# An antibody interface around the N-terminus of Stage 0 sporulation protein A

A methionine at the very start of the chain marks this site on Stage 0 sporulation protein A from Blautia. It lies in a loop, beside helices bearing both acidic and hydrophobic side chains. The binder was an antibody Fv. Nothing was measured: the complexes were predicted structures, and effects on binding were computed from them.

Target sequence: MNTVLLMRKFGITTRYQGYFFLPEAIDLAIKQYGNCMKITKDIYPVISRRYGISTKRIERNIRTVIEKAWENNQALMEEIAGEELTTSPSNGQFIDIVTYWLMEKGGDAYLEESIKDQ

Starting antibody: VH: EVQLQQSGAELVRPGASVKLSCTASGFTFTSDYMHWVKQRPEQGLEWIGRINPRNGRTRYAPKFQDKATITADTSSNTAYLQLSSLTSEDTAVYYCTRASIAFTGTFDYWGQGTTLTVSS VL: DIQMTQTTSSLSASLGDRVTISCRASQDIYGNVNWYQQKPDGTVKLLIYYALTLESGVPSRFSGSGSGTDYSLTISNLEQEDIATYFCQQYSTLPYTFGGGTKVEIK

The two are predicted to dock like this:
Amino acid sequence: MNTVLLMRKFGITTRYQGYFFLPEAIDLAIKQYGNCMKITKDIYPVISRRYGISTKRIERNIRTVIEKAWENNQALMEEIAGEELTTSPSNGQFIDIVTYWLMEKGGDAYLEESIKDQ
Amino acid sequence: EVQLQQSGAELVRPGASVKLSCTASGFTFTSDYMHWVKQRPEQGLEWIGRINPRNGRTRYAPKFQDKATITADTSSNTAYLQLSSLTSEDTAVYYCTRASIAFTGTFDYWGQGTTLTVSS
Amino acid sequence: DIQMTQTTSSLSASLGDRVTISCRASQDIYGNVNWYQQKPDGTVKLLIYYALTLESGVPSRFSGSGSGTDYSLTISNLEQEDIATYFCQQYSTLPYTFGGGTKVEIK
């Protein structure tokens, strides 16, 4: 599980609802890769229907997880982004960064090698 | 609509090789891993391995490392499973299935299965 | 390798019954479990992923539960089309491994 393992590497646990939402958001972005996609039209409503939770709460829970990930492991977040970051990325920025990393920068292989270390 | 269409049943002799195919439609072939799963009635379901069609990289269960070769052709959206040095233990139904690169190991669509019979 | 054990290989229940299928992992898998339905014709369908999350298009009578090493699939109101074999599968550690399956039949 690539993105769930990534959540664990950021020290994110199941006590955060965003633990469940953020991997699904990234999956939706991957399935739309190369297409024009809007997080408010193409991601939040899909997750909202799946969990029966408002899009505002989906946004908030994802934001909380990304901010926690930033606090826990800024170095990993910068490695994935391929640049230094001065602030925690927005939801859209994080999803774009991770999607590009998985699709173009070998992030999938990186996470797959880490499965053996569990 | 996502579809995984597998090749037809095979009857082969021991010692031969066979190449099974799985053609994908309704999704971006290079955004997902393609996996193969073996099913025998008494041994259940066994994961064989997977390929990332975007870069051709493969991963195998240790049991299948020397038995199976997984390839993909992005021009035809087709994944292949080649099985070598066939024995009666290779008689099974073989499924192709996909997993998002975001959820490797969660098989959300399965092909219809291909029956392989190895007999003399 | 992580062993996935479904101790009940077959069960019979009446229409409308609540059916619970158990699955145990040989070590903690941190919720990294999926549930699949295999119909008698061989068709396989994902029902539940990540222990609790219902796949799109799957009826709400299906639910997952559990943590650590112990996981369950529940059918709250058994229907005729639920005749199938149900498999758990872990994806915490390679190689991915499946439970032996639980066949559900209607009395």
């Amino acid at each position: 599980m690539n993105t769930v393992l990534l959540m664990r590497k950021f020290g994110i646990t199941t006590r955060y609802q965003g633990y469940f939402f953020l991997p699904e958001a990234i999956d939706l972005a991957i399935k739309q890769y190369g297409n024009c996609m809007k997080i408010t039209k193409d991601i939040y409503p899909v997750i909202s229907r799946r969990y029966g939770i408002s899009t505002k709460r989906i946004e908030r829970n994802i934001r909380t997880v990304i901010e926690k990930a930033w606090e826990n492991n800024q170095a990993l977040m910068e490695e994935i982004a391929g640049e230094e970051l001065t602030t925690s990325p927005s939801n859209g920025q994080f999803i774009d960064i991770v999607t590009y990393w998985l699709m173009e920068k070998g992030g999938d292989a990186y996470l797959e090698e880490s499965i053996k270390d569990q | 609509e996502v579809q995984l269409q597998q090749s037809g049943a095979e009857l082969v002799r021991p010692g031969a090789s066979v190449k099974l195919s799985c053609t994908a439609s309704g999704f971006t072939f290079t955004s997902d891993y393609m996996h193969w799963v073996k099913q025998r009635p008494e041994q259940g379901l066994e994961w064989i391995g997977r390929i990332n069609p975007r870069n051709g990289r493969t991963r195998y269960a240790p049991k299948f490392q020397d038995k199976a070769t997984i390839t993909a052709d992005t021009s035809s959206n087709t994944a292949y499973l080649q099985l070598s040095s066939l024995t009666s233990e290779d008689t099974a139904v073989y499924y192709c299935t996909r997993a998002s690169i975001a959820f490797t190991g969660t098989f959300d669509y399965w092909g219809q299965g291909t029956t392989l019979t190895v007999s003399s | 390798d992580i062993q996935m054990t479904q101790t009940t290989s077959s069960l019979s229940a009446s229409l409308g019954d609540r059916v619970t299928i158990s699955c145990r992992a040989s070590q903690d898998i941190y919720g990294n479990v999926n549930w699949y339905q295999q119909k008698p014709d061989g068709t396989v369908k994902l029902l539940i992923y990540y222990a609790l999350t219902l796949e799109s298009g799957v009826p709400s009578r299906f639910s997952g539960s559990g943590s650590g090493t112990d996981y369950s699939l529940t059918i709250s109101n058994l229907e005729q089309e639920d005749i199938a074999t149900y498999f758990c599968q872990q994806y915490s550690t390679l190689p991915y491994t499946f439970g032996g399956g639980t066949k559900v039949e209607i009395k």

The prefixes H: and L: mark the heavy and light chains, and residues without a prefix belong to the target. Numbering is sequential along each chain. Each trial was compared with the parent sequence, the best design up to that point.

## The loops around M1

The first trial changed S to L at position L:92, and predicted affinity stayed about level. This CDR-L3 serine had only grazed I115 and Q118, and leucine merely brushed M1, R8 and I115. The larger side chain apparently found little to pack against, and serine stayed.

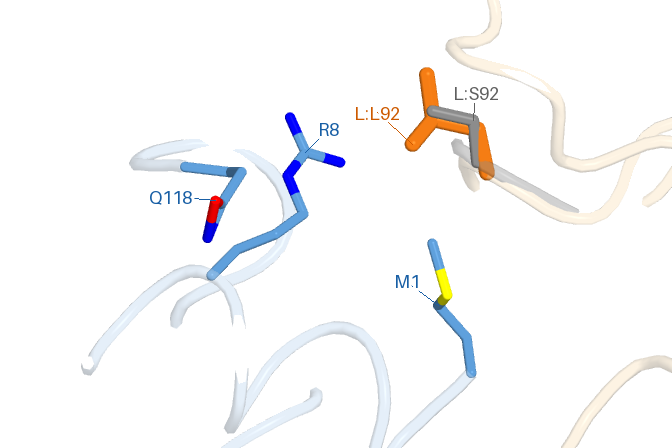
S to L at L:92 near M1, R8 and Q118, with the old side chain gray, the new one orange and target residues blue. In every panel, a dashed line is a polar contact in that particular model; the text follows the consensus of the predictions, so the two can differ.

The next trial combined S to N at position H:31, I to V at H:101, T to S at H:104 and L to A at L:52. The modelled interaction got much stronger. In CDR-H1, H:N31 replaced faint contacts with a hydrogen bond to the I30 backbone. In CDR-H3, H:V101 kept its backbone hydrogen bond to N2 and now packed against I30 and M103. H:S104 still bonded to the backbone of M1 and N2, though it lost threonine's backbone-to-backbone bond and its packing on N2. Neither residue at L:52 made steady contact.

Elsewhere, H:Y33 gained a hydrogen bond to N2, H:R54 settled against the target's Y33, and L:Y96 met M1. The smaller CDR-H3 side chains may have let the loop sit more snugly, but no single mutation could be credited. All four entered the parent sequence.

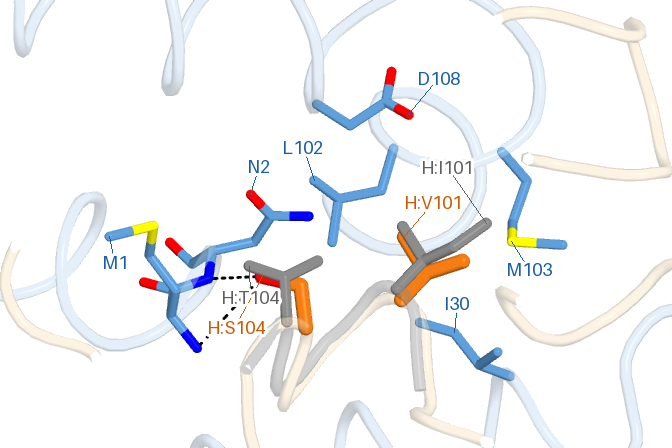
I to V at H:101 and T to S at H:104, with M1, N2, I30, L102, M103 and D108.

Changing T to S at position L:93 left predicted binding essentially unchanged. Threonine skimmed M1 and serine skimmed M1 and I115, so the methyl group seemed to matter little. Threonine was retained.

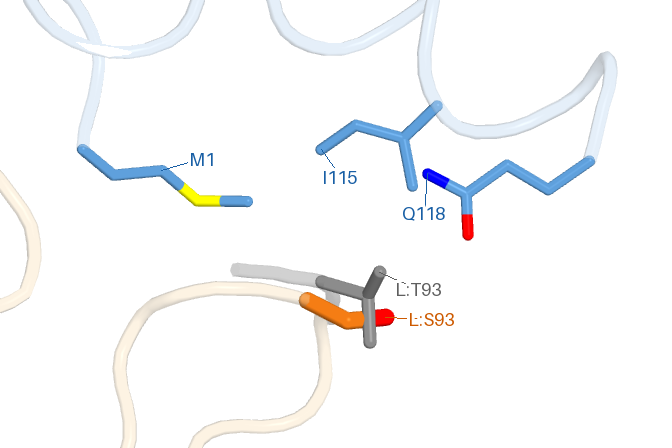
T to S at L:93, with M1, I115 and Q118.

## The heavy chain and its light-chain neighbours

With D to A at position H:108, predicted affinity fell sharply, and no reliable pose emerged. The aspartate had hardly reached K31, so its target contacts did not explain the loss. An aspartate at the base of CDR-H3 often supports the loop's shape, and it may have done so here. It was left in place.

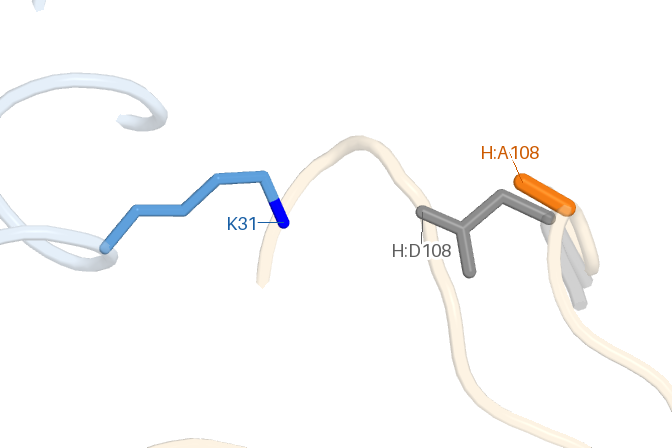
D to A at H:108, laid onto the earlier pose, near K31.

Another trial joined Y to L at position H:33, V to I at H:101, A to G at H:102 and Y to F at L:30. The variant was predicted to bind far worse, and it docked differently. In the parent sequence, H:Y33 bonded to N2 and D108, while H:A102 made backbone hydrogen bonds with T3 and packed against I26 and D27.

Now H:L33 lay against E84, H:I101 had left N2, I30 and M103 for E83, and H:G102 just grazed E78 and E79. L:F30 moved from the fringe of R8 and Y19 onto F10, G11, N72 and N73. The original anchors were gone, though the blame could not be apportioned, and the set was discarded.

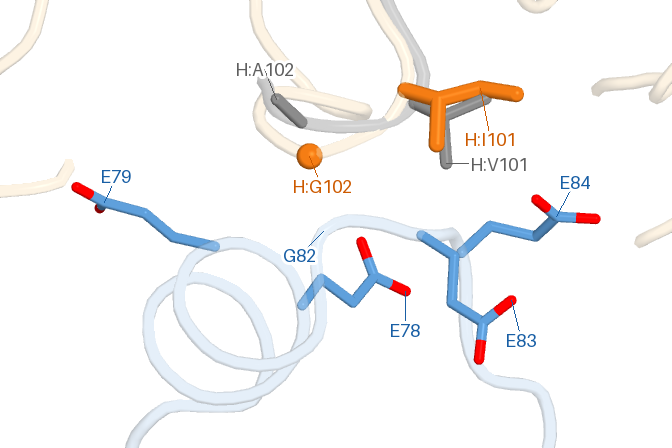
A to G at H:102 and V to I at H:101, with the old binder laid onto the new pose near E78, E79, G82, E83 and E84.

On its own, Y to M at position H:33 was predicted to weaken binding greatly, leaving no dependable pose. Methionine has neither a rigid ring nor a hydroxyl, and probably could not replace tyrosine's hydrogen bonds to N2 and D108. Tyrosine stayed.

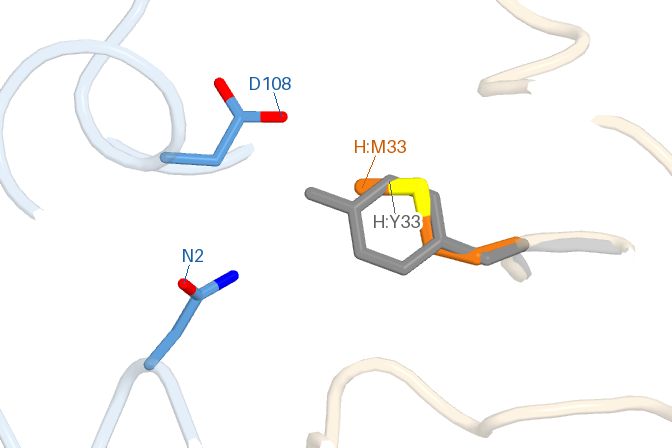
Y to M at H:33, laid onto the earlier pose, with N2 and D108.

R to L at position H:57 was tried with N to L at L:32, T to Y at L:53 and Y to L at L:91. The modelled interaction became much weaker. H:57 lost its salt bridge to D108, and L:91 went from packing on M1 and V4 to scarcely meeting M1. L:32 and L:53 kept their respective partners, V4 and Y51. H:R59 gained packing on E112 and K116 but came close to the latter's positive charge, and H:S104 lost its bond to N2. The missing salt bridge and ring were plausible causes, though neither was isolated. None of these mutations was kept.

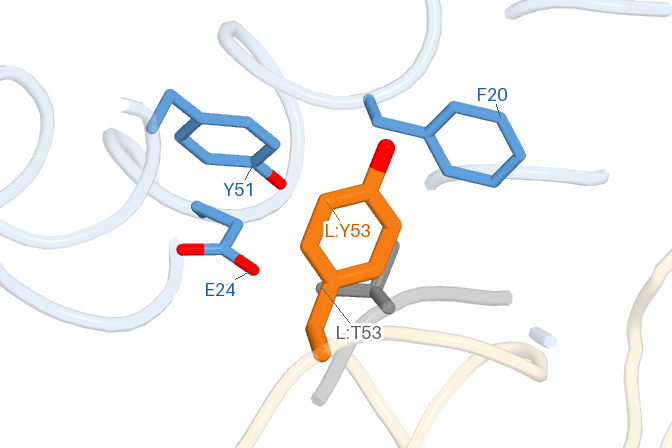
T to Y at L:53, with F20, E24 and Y51.

For Y to F at position H:33, predicted affinity fell. The ring packed against D108, but without the hydroxyl the hydrogen bonds to N2 and D108 vanished. The H:S104 bond to N2 and the L:Y96 contact with M1 also went, while H:N31 gained a bond to the backbone of the target's Y33. The milder loss than with methionine suggested that ring and hydroxyl both contributed, and tyrosine remained.

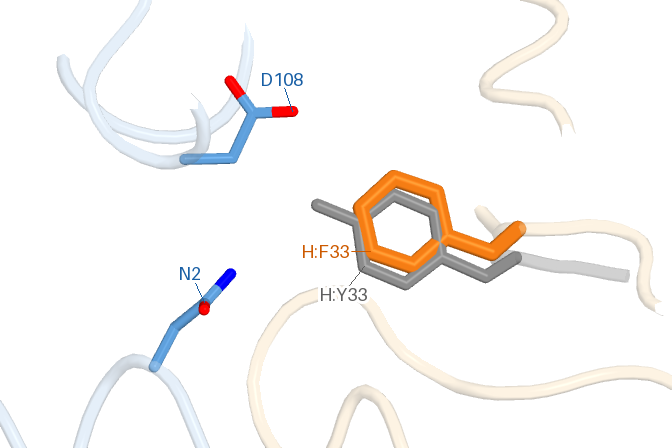
Y to F at H:33, with N2 and D108.

Changing N to K at position H:52 was predicted to diminish binding severely, and no trustworthy pose was found. This CDR-H2 asparagine had only marginal contact with D108. Lysine might seem suited to that acid, but it may have crowded positive charge among H:R50, H:R54 and H:R57. It was dropped.

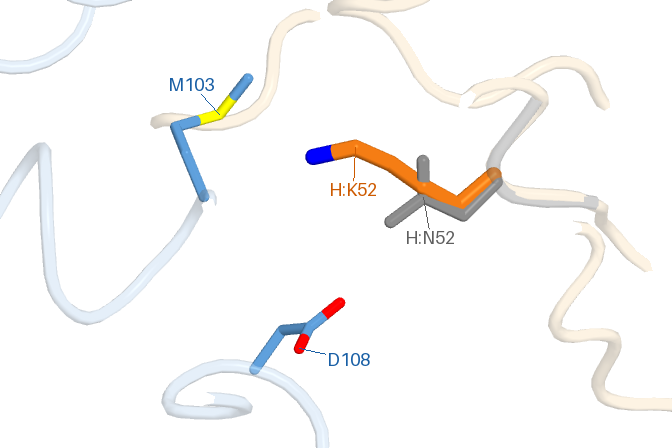
N to K at H:52, laid onto the earlier pose, with M103 and D108.

With F to I at position H:103, the design was predicted to bind much worse and had no convincing pose. Phenylalanine had lain across P23, E24 and D27. A shorter, branched side chain probably could not cover that helical surface, so the ring stayed.

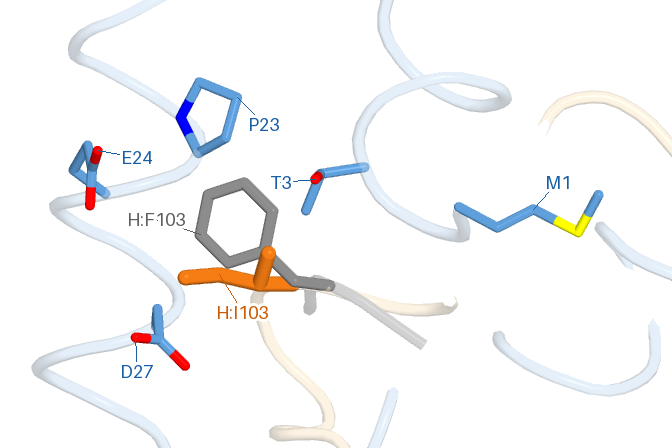
F to I at H:103, laid onto the earlier pose, with M1, T3, P23, E24 and D27.

## The light-chain rim and the surroundings of M1

Y to W at position L:30 made no appreciable difference to predicted affinity. Tyrosine had brushed R8 and Y19, and tryptophan brushed T14 and Y19. Neither ring packed firmly from this CDR-L1 position, and tyrosine was kept.

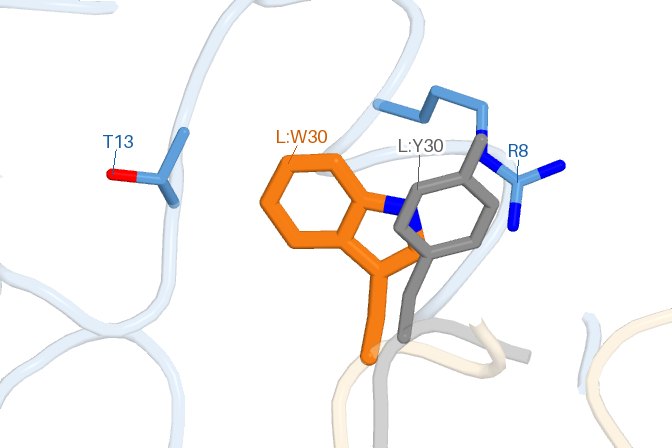
Y to W at L:30, with R8 and T13.

After L to R at position L:94, predicted affinity dropped steeply and the pose became unreliable. Leucine had packed against M1, a nonpolar contact that a long, charged side chain presumably suited poorly. Leucine remained.

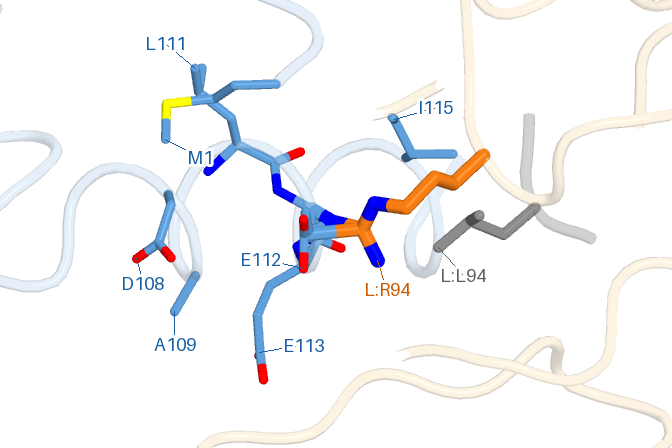
L to R at L:94, with M1, D108, A109, L111, E112, E113 and I115.

G to Y at position H:105 was predicted to weaken binding drastically, with no credible pose. Glycine had barely met M1, but tyrosine may have lacked room or disturbed a CDR-H3 turn that needed glycine's flexibility. The mutation was set aside.

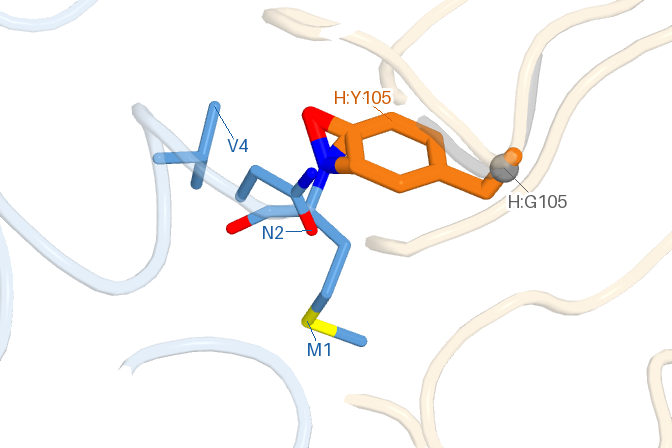
G to Y at H:105, with M1, N2 and V4.

The modelled interaction held about steady with Y to F at position L:96. Both rings packed against M1, suggesting that this hydroxyl was dispensable, although H:R59 drew near the like charge of K116. The parent sequence was unchanged.

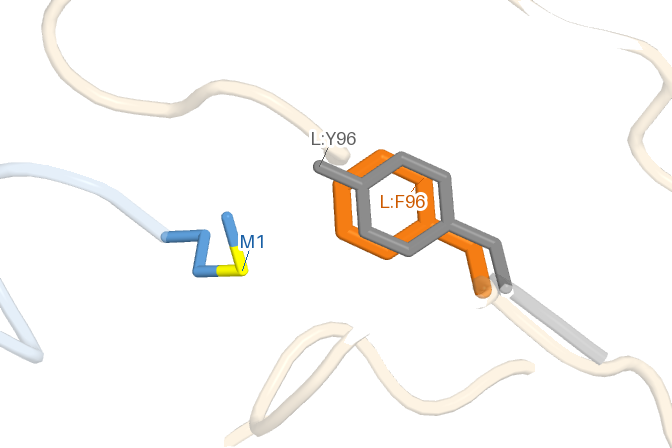
Y to F at L:96, beside M1.

## The surfaces at T14 and M103

G to F at position L:31 was predicted to boost binding. Glycine had made no steady contact, whereas phenylalanine packed against T14, and the L:S92 backbone gained a hydrogen bond to R8. The ring seemed to extend the interface onto an unused loop surface, and it joined the parent sequence.

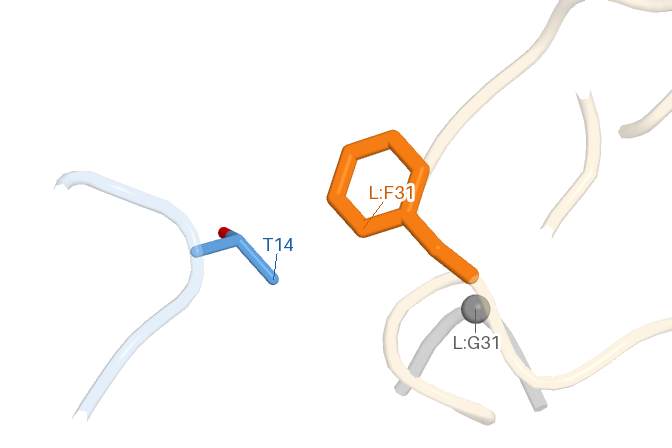
G to F at L:31, beside T14.

With N to F at position H:52, predicted affinity rose. Asparagine's hydrogen bond to D108, not evident in every model, gave way to packing on M103, and H:V101 gained contact with L102. Given the lysine result, this position appeared to suit an uncharged ring against methionine better than a polar partner for D108. The mutation was carried forward.

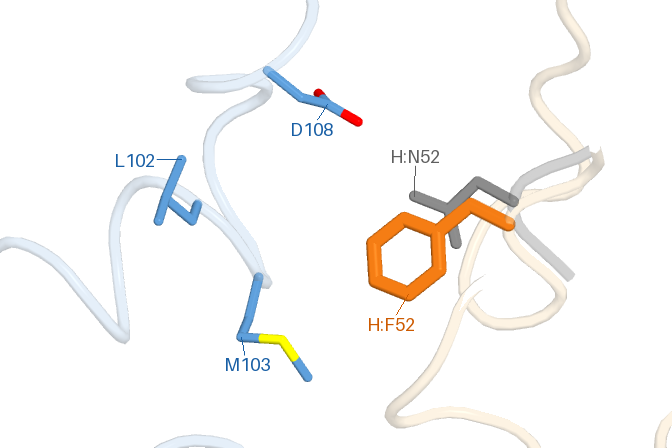
N to F at H:52, with L102, M103 and D108.

Changing F to H at position L:31 made the modelled interaction weaker. Both rings packed against T14, so the contacts alone did not explain the difference. The smaller, more polar histidine may have buried less nonpolar surface. Phenylalanine stayed.

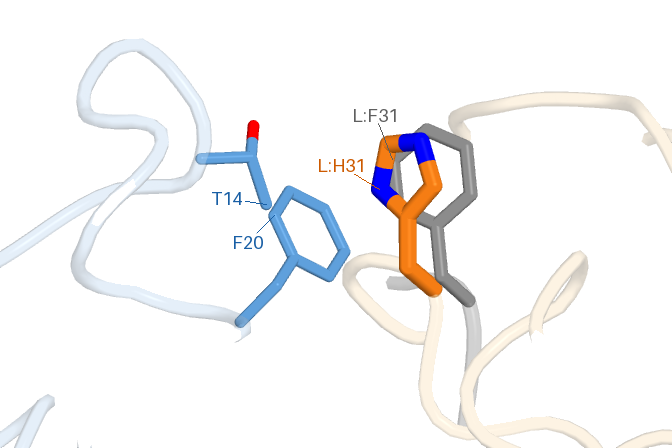
F to H at L:31, with T14 and F20.

## What the target wants from a binder

The best design carried H:N31, H:F52, H:V101, H:S104, L:F31 and L:A52. It had a confidently modelled interface and was predicted to bind far better than the starting antibody.

Final antibody: VH: EVQLQQSGAELVRPGASVKLSCTASGFTFTNDYMHWVKQRPEQGLEWIGRIFPRNGRTRYAPKFQDKATITADTSSNTAYLQLSSLTSEDTAVYYCTRASVAFSGTFDYWGQGTTLTVSS VL: DIQMTQTTSSLSASLGDRVTISCRASQDIYFNVNWYQQKPDGTVKLLIYYAATLESGVPSRFSGSGSGTDYSLTISNLEQEDIATYFCQQYSTLPYTFGGGTKVEIK

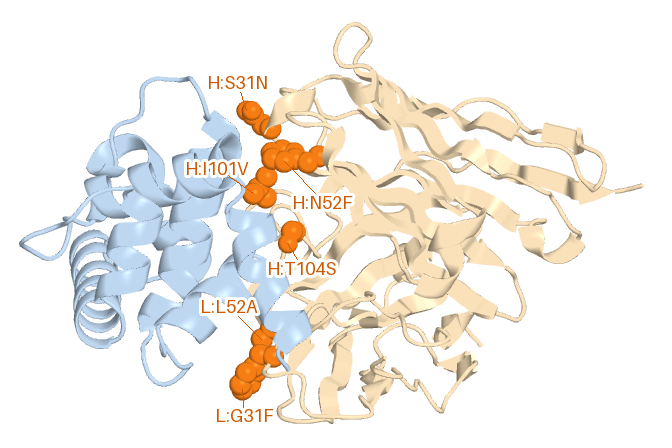
The final complex, with the target pale blue, the binder pale orange and side chains that differ from the start as orange spheres.

The predictions favored a CDR-H3 that hydrogen-bonded to the backbone of M1, N2 and T3, with compact residues at H:101, H:102 and H:104, a ring at H:103 and glycine at H:105. They favored tyrosine at H:33 to bridge N2 and D108, and phenylalanines at H:52 and L:31 to cover M103 and T14. Nonpolar packing from L:94, L:96 and L:91 covered I115, M1 and V4.

Around this core, the favored design kept H:R50, H:R54, H:R57 and H:R59 against the acidic E104, D108 and E112, and L:Y49 bonded to E24 and R50, though none of these was tested alone. The predictions argued against positive charge at H:52 or L:94, bulk at H:105, and losing the H:33 hydroxyl, the H:103 ring or the H:108 aspartate. The substitutions tried at the lightly engaged L:30, L:92 and L:93 offered no predicted gain.